Interviewer: The target is a predicted transcriptional regulator from Levilactobacillus: MDDEQKKLFKKLPTDSLVLGIGDVAAATGVSQSQLRYWERKGYIQSQAVNDGGNRKFTYKTLIQVQQIKFFLDDGYTLVGAVKQAKRRRDYFDKLRDFFTSRFEHLELADDAVEIDLGVFDPQPDQRLVADQVGDHWQFRLVPLE

The starting design is a 67-residue minibinder: MSEEERRRLRRLAELLFALIEFAAEMRIYAAIRSGDDDPEAIAEIIRMSGNMERELQRRIREMEEEE

Folding the sequences together gives this model.
Amino acid sequence: MDDEQKKLFKKLPTDSLVLGIGDVAAATGVSQSQLRYWERKGYIQSQAVNDGGNRKFTYKTLIQVQQIKFFLDDGYTLVGAVKQAKRRRDYFDKLRDFFTSRFEHLELADDAVEIDLGVFDPQPDQRLVADQVGDHWQFRLVPLE
Amino acid sequence: MSEEERRRLRRLAELLFALIEFAAEMRIYAAIRSGDDDPEAIAEIIRMSGNMERELQRRIREMEEEE
């Protein structure tokens, strides 16, 4: 992943695009009355509006609603679904943090695949590289160049 | 399936669910940058992500039930 891609991950303004409750309901299959209830319970949050207009929701909230719906459809109680949605989001956030901090580059050659994972902290004159050998990935250390 | 294979399947599933969410988030970010971010386009990305997660969950449960 190059520097432009890293900036894309870190800098995108998820809060700048908001959706009305009707759009959230249509996208997720969660009724507007359910969404209002979830907001009252504090499971999701809307954006403040200064003119008393319709509720607005960020992309982050839209994804959260979809995840709660997923776990409800999988048989969880609402409280359980909220907890599982948060756990999965935390898992994704940590993976995202790892990729944006460690992933430098993927090199595809005719018969080789290499992933550069950056400086190897215990030996900081080395890069940590993952090579694909057959069906397996293995690590090696290479000098900084 | 053995207990080791079941644990590996569960670890793989968590990674695959995370990748599905990552792909959806990247598509949303790309839509914002390109100006193609009307509410219906975003809703479609979310619907597709949800469908992929439901299918993945179904496949995982089938594999677990084969023993």
């Amino acid at each position: 992943m190059d520097d432009e891609q890293k900036k894309l991950f870190k800098k995108l303004p998820t809060d700048s695009l908001v959706l009305g409750i009707g759009d959230v309901a249509a996208a997720t299959g969660v009724s507007q009355s359910q969404l209002r209830y979830w907001e009252r319970k504090g499971y999701i949050q809307s954006q403040a509006v200064n003119d008393g207009g319709n509720r607005k929701f960020t992309y982050k909230t839209l994804i959260q609603v979809q995840q709660i719906k997923f776990f409800l459809d999988d048989g969880y109680t609402l409280v359980g679904a909220v907890k599982q949605a948060k756990r999965r989001r935390d898992y994704f956030d940590k993976l995202r943090d790892f990729f944006t901090s460690r992933f430098e580059h993927l090199e595809l050659a005719d018969d080789a695949v290499e992933i550069d994972l950056g400086v190897f902290d215990p030996q900081p004159d080395q890069r940590l590289v993952a090579d694909q050998v057959g069906d397996h990935w293995q690590f090696r250390l290479v000098p900084l160049e | 399936m053995s207990e080791e294979e079941r644990r590996r399947l569960r670890r793989l599933a968590e990674l695959l669910f995370a990748l599905i969410e990552f792909a959806a988030e990247m598509r949303i970010y790309a839509a914002i940058r390109s100006g193609d971010d009307d509410p219906e386009a975003i809703a479609e990305i979310i619907r597709m992500s949800g469908n992929m997660e439901r299918e993945l969950q179904r496949r995982i449960r089938e594999m677990e039930e084969e023993e």

How does it sit?

Designer: Its first helix lies against target Tyr59, Tyr91 and Phe92, and its second against target Ala27, Gln66, Phe70 and Asp74. Every structure and binding effect here is a computed judgement, never a measurement.

Interviewer: True or false: mutating binder alanine 18 to valine, glutamate 25 to aspartate and isoleucine 42 to valine weakens binding.

Designer: True, as predicted. Ala18 touches target Tyr91, Glu25 pairs with target Arg89, and Ile42 meets target Leu17. The variant cannot be placed reliably, so the cause is unclear.

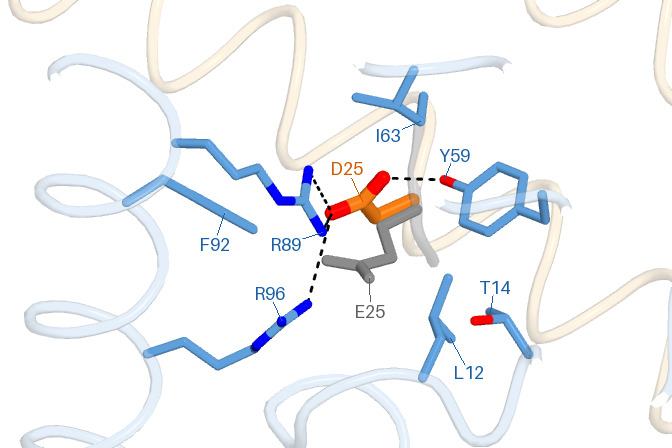
Glutamate 25 to aspartate near target Arg89 and Phe92, with the old side chain gray, the new orange and target residues blue. The close-ups each come from a single predicted structure, whose polar contacts are dashed; some don't hold up in repeat predictions, and the text doesn't count them.

Interviewer: What's the effect of arginine 33 to serine with aspartate 37 to phenylalanine?

Designer: Negative, computationally. Arg33 only grazes target Leu8, while Asp37, in the binder's loop, rests on target Leu17. No dependable arrangement emerges to explain the loss.

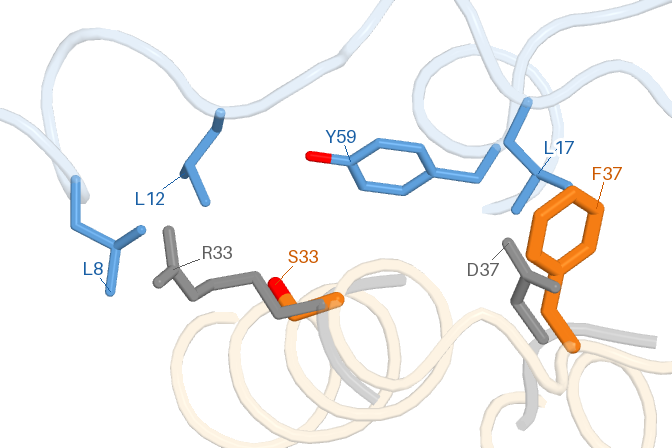
Aspartate 37 to phenylalanine and arginine 33 to serine, near target Leu8 and Leu17.

Interviewer: Are leucine 15 to phenylalanine and glutamate 53 to proline likely to make it stickier?

Designer: No, it's predicted to be less sticky, with its placement uncertain. Leu15 brushes target Tyr91, while Glu53 bonds with target Gln66, Gln67 and Arg88. Proline cannot supply those bonds and may distort the second helix.

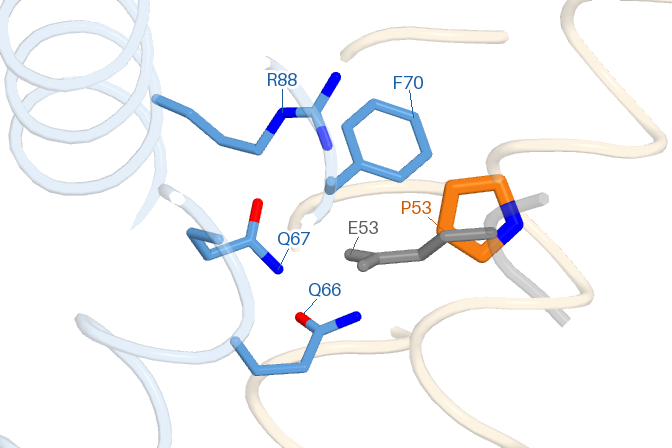
Glutamate 53 to proline, near target Gln66, Gln67 and Arg88.

Interviewer: What's the net effect of phenylalanine 17 to tyrosine, glutamate 25 to glutamine and glutamate 53 to aspartate?

Designer: A predicted loss, with no trustworthy complex. Phe17 gains a hydroxyl beside target Phe70, Glu25 loses the charge that pairs with target Arg89, and Glu53 loses reach toward target Arg88. Any could matter.

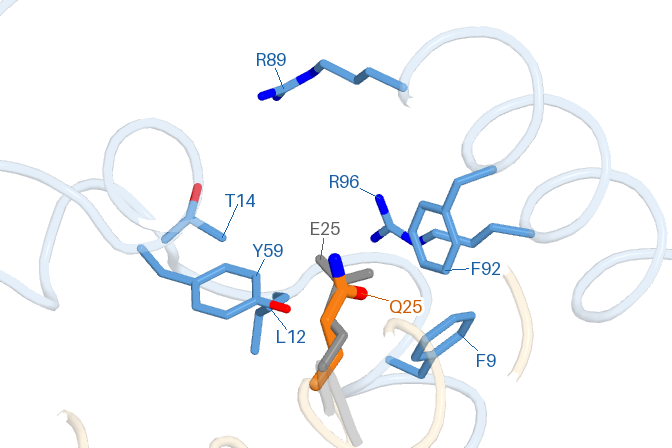
Glutamate 25 to glutamine, near target Arg89 and Arg96.

Interviewer: True or false: isoleucine 42 to valine with alanine 43 to tyrosine weakens binding.

Designer: True, in the prediction. Valine may fall short of target Leu17, and tyrosine may crowd target Ala27, which Ala43 touches. The variant's position is too uncertain to tell.

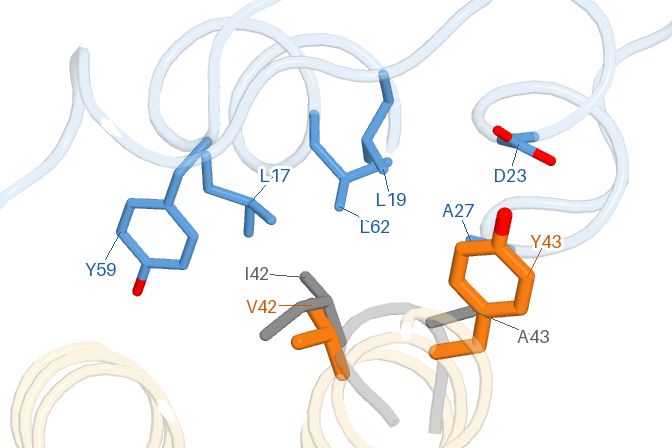
Alanine 43 to tyrosine and isoleucine 42 to valine, near target Leu17 and Ala27.

Interviewer: Phenylalanine 22 to leucine with isoleucine 46 to leucine?

Designer: Negative, as modelled. Phe22 lies against target Phe92, and Ile46 against target Leu62 and Gln66. Both replacements stay hydrophobic, yet no convincing fit appears, suggesting that shape matters.

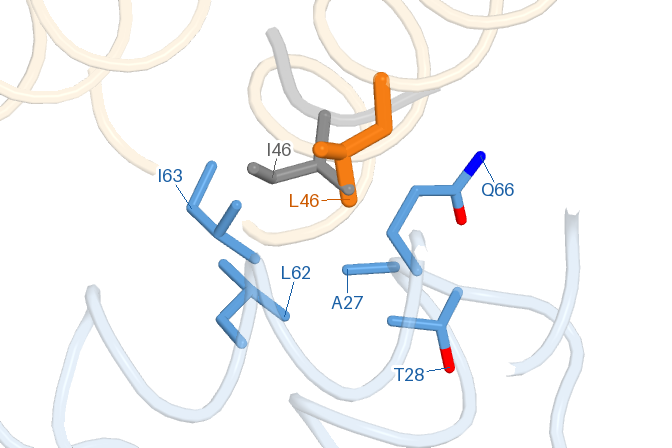
Isoleucine 46 to leucine, near target Leu62 and Gln66.

Interviewer: Do glutamate 14 to arginine and alanine 24 to glutamine make the starting design stickier?

Designer: Yes, it's expected to be stickier, and this becomes the parent sequence. Arg14 keeps contact with target Tyr91 but loses the salt bridge to target Arg87. Where alanine has no steady partner, Gln24 hydrogen-bonds to target Tyr59 and Gln66. That plausibly helps, though this step isolates neither mutation.

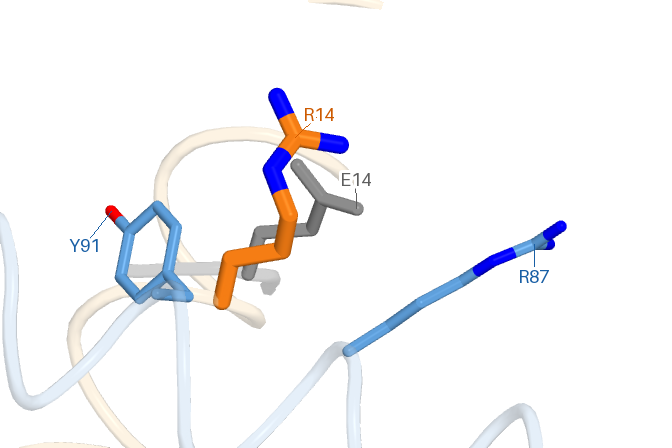
Glutamate 14 to arginine, near target Arg87 and Tyr91.

Interviewer: What's the net effect of leucine 15 to asparagine with phenylalanine 22 to tryptophan?

Designer: A predicted gain, and both carry forward. Asn15 turns a glancing contact with target Tyr91 into a hydrogen bond. The larger ring of Trp22 keeps target Phe92 and also covers target Arg96, Phe99 and Thr100. Either could contribute.

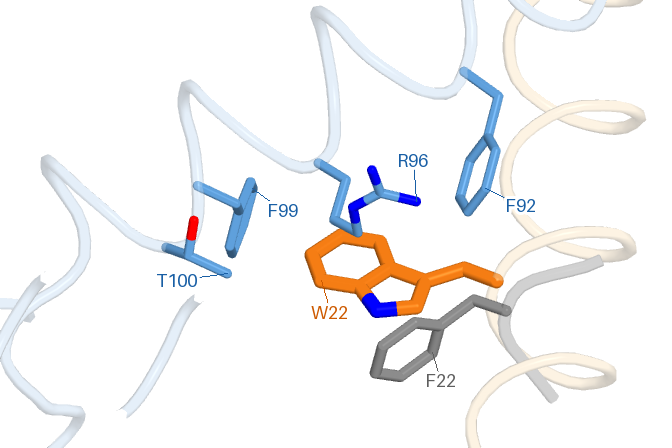
Phenylalanine 22 to tryptophan, near target Phe92, Arg96 and Phe99.

Interviewer: True or false: phenylalanine 17 to valine with isoleucine 32 to methionine weakens binding.

Designer: True, predicted binding is far weaker, without a credible placement. Valine probably cannot span target Phe70 and Arg88 as Phe17 does, and flexible methionine may fit target Pro13 and Thr14 less snugly than Ile32.

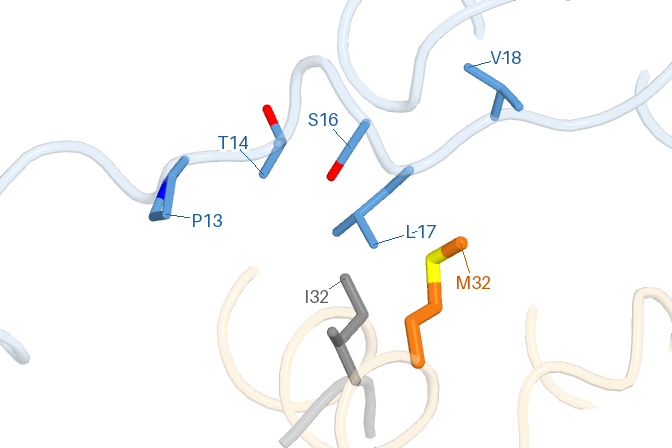
Isoleucine 32 to methionine, near target Pro13 and Thr14.

Interviewer: Glutamate 25 to tryptophan alone?

Designer: Negative, and strongly so in the prediction. In the parent sequence, Glu25 sits against target Leu12, Tyr59 and Phe92 and pairs with target Arg96. A bulky neutral ring presumably sacrifices both charge and fit, though its placement is unresolved.

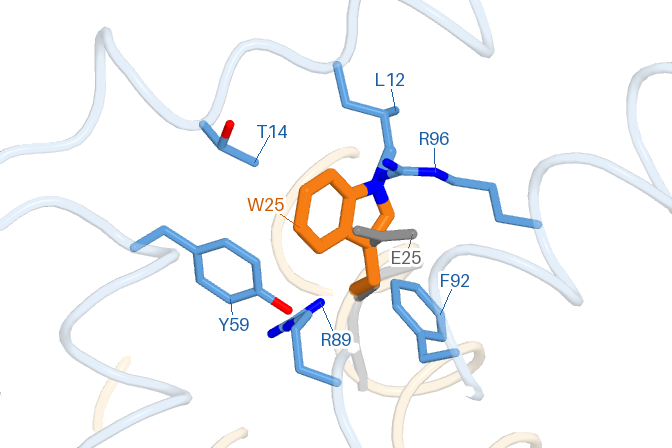
Glutamate 25 to tryptophan, near target Tyr59, Phe92 and Arg96.

Interviewer: Is phenylalanine 17 to tyrosine with glutamine 57 to methionine likely to be stickier?

Designer: No, it's expected to be less sticky. Tyr17 keeps target Arg88 but loses target Phe70. Met57 still touches target Phe70 and Asp74 but lacks glutamine's hydrogen bond to the latter. Either loss could explain it.

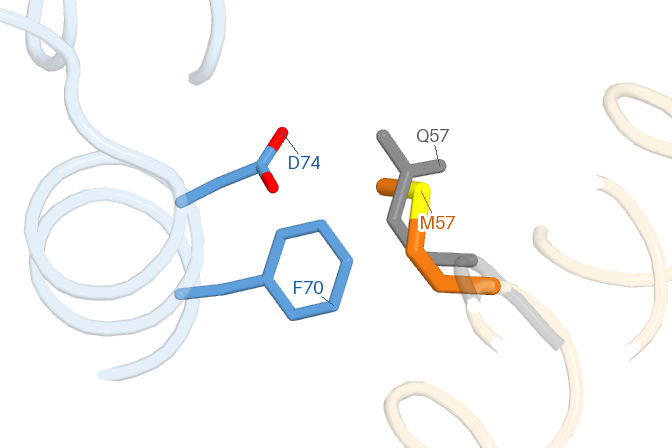
Glutamine 57 to methionine, near target Phe70 and Asp74.

Interviewer: What's the net effect of alanine 41 to lysine with arginine 61 to lysine?

Designer: A computed gain, so both join the parent sequence. Binder position 41 has no lasting target contact either way, and Lys61 retains the salt bridge to target Asp74. The contacts don't explain this gain.

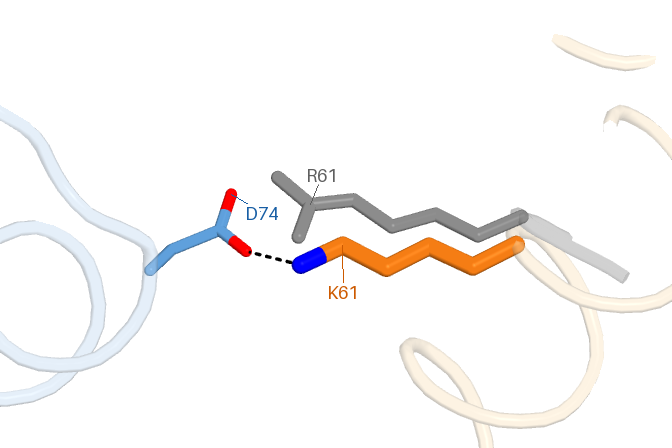
Arginine 61 to lysine, near target Asp74.

Interviewer: True or false: tryptophan 22 to arginine with arginine 47 to glutamine weakens binding.

Designer: False; predicted binding barely shifts, and the parent sequence stays. Arg22 trades tryptophan's packing for hydrogen bonds to the target backbone at Lys7, Leu8 and Lys10, while sitting near the like charge of target Arg96. Gln47 bonds to the backbone of target Ala26, which arginine only skims. Gains and losses may cancel.

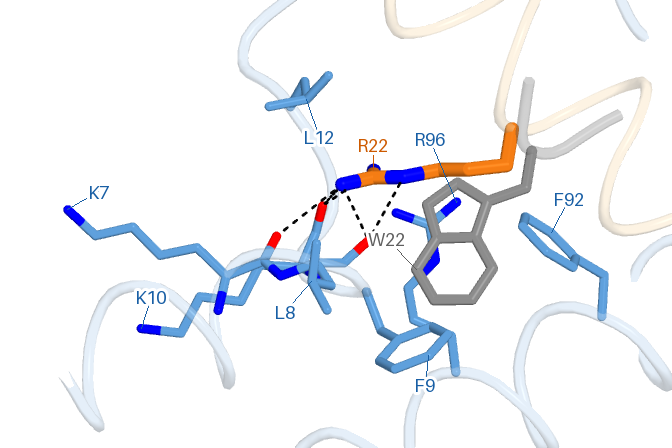
Tryptophan 22 to arginine, near target Lys7, Leu8, Lys10 and Arg96.

Interviewer: Arginine 14 to phenylalanine, tryptophan 22 to glutamate and glutamine 24 to phenylalanine?

Designer: Negative, by a wide predicted margin, with no reliable complex. The step replaces Arg14 against target Tyr91, removes the ring covering target Phe92 and Phe99, and drops the amide bonding to target Tyr59 and Gln66. Their effects cannot be separated.

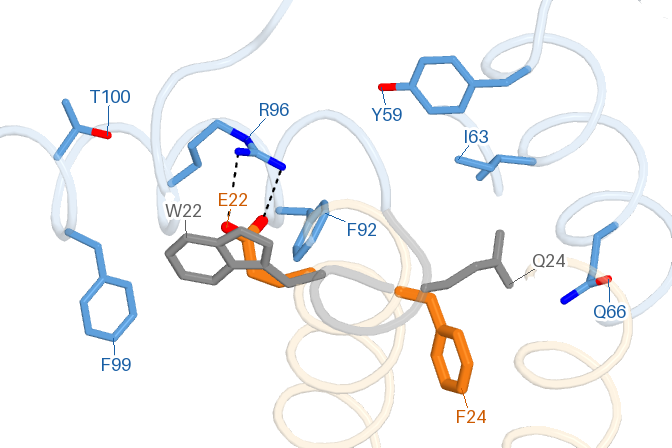
Tryptophan 22 to glutamate and glutamine 24 to phenylalanine, near target Tyr59, Gln66 and Phe92.

Interviewer: Is glutamate 21 to aspartate likely to make it stickier?

Designer: Yes, stickier as modelled, and it's kept. Both acids touch target Phe92, but Asp21 switches the salt bridge from target Arg89 to Arg88 and hydrogen-bonds to target Gln67, which binder Glu53 releases. The shorter acid apparently suits these partners better.

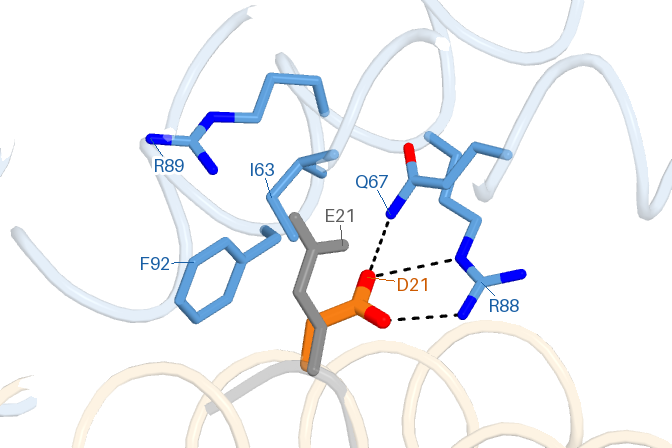
Glutamate 21 to aspartate, near target Gln67, Arg88 and Arg89.

Interviewer: What's the net effect of asparagine 15 to leucine, tyrosine 29 to serine and glutamate 53 to serine?

Designer: A predicted gain, and all three carry forward. Leu15 exchanges the hydrogen bond to target Tyr91 for hydrophobic contact with target Leu95. Ser29 still meets target Pro13. Ser53 stays against target Phe70 and replaces the salt bridge to target Arg88 with a hydrogen bond, perhaps affordable because binder Asp21 now supplies the charge.

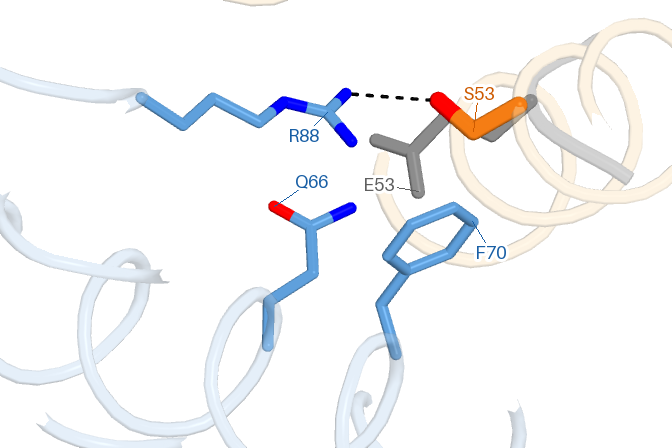
Glutamate 53 to serine, near target Phe70 and Arg88.

Interviewer: True or false: alanine 43 to isoleucine with glutamine 57 to asparagine weakens binding.

Designer: False; computed binding hardly moves, and neither is kept. Ile43 reaches beyond target Ala27 to Asp23 and Ala26, and Asn57 preserves the hydrogen bond to target Asp74. Losses elsewhere, including binder Glu25's bridge to target Arg89, may offset the added packing.

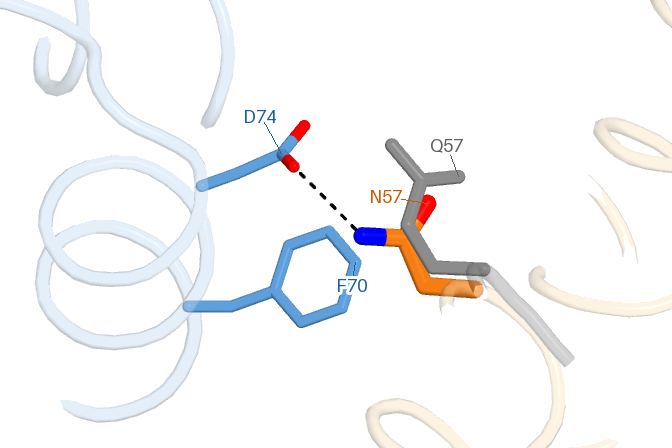
Glutamine 57 to asparagine, near target Phe70 and Asp74.

Interviewer: Alanine 43 to isoleucine with arginine 54 to lysine?

Designer: Neutral, by prediction, so the parent sequence stands. Ile43 spreads as before, while Lys54 swaps contact with target Phe70 for a salt bridge to target Asp73. The same losses recur elsewhere, suggesting another even trade.

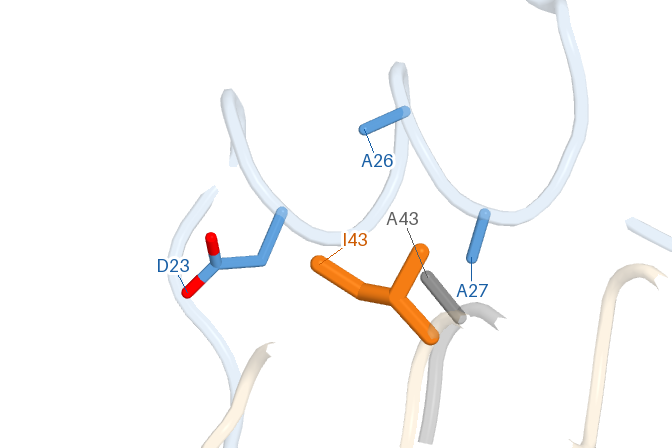
Alanine 43 to isoleucine, near target Asp23, Ala26 and Ala27.

Interviewer: Which design is best overall?

Designer: The current parent sequence, which has a confidently modelled interface and is predicted to bind far better than the start: MSEEERRRLRRLARLLFALIDWAQEMRISAAIRSGDDDPEKIAEIIRMSGNMSRELQRRIKEMEEEE

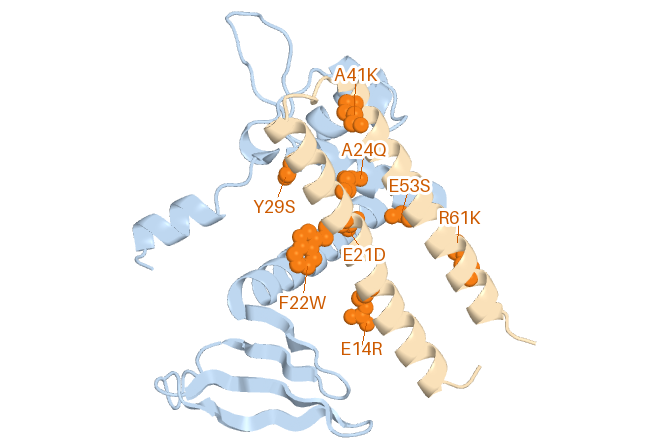
The final complex, with the target pale blue, the binder pale orange and side chains that differ from the start as orange spheres.

Interviewer: What does this target want from a binder?

Designer: On the first helix, the predictions favor acids facing the target's arginines: Asp21 for Arg88, and Glu25 for Arg89 and Arg96. Around them, they favor Phe17 against target Phe70, Gln24 bonding to target Tyr59 and Gln66, and Trp22 over target Phe92 and Phe99, although a variant with arginine there does about as well.

On the second helix, the favored design has hydrophobic Ile42 and Ile46 against target Leu17 and Leu62, a small polar Ser53 toward target Arg88, and an amide at 57 with a positive charge at 61 for target Asp74.

The clearest thing to avoid is tryptophan at binder position 25. Replacing Phe17, shortening Ile42, or putting glutamate at 22, phenylalanine at 24 or proline at 53 also looks unfavorable, though each appears only alongside other mutations.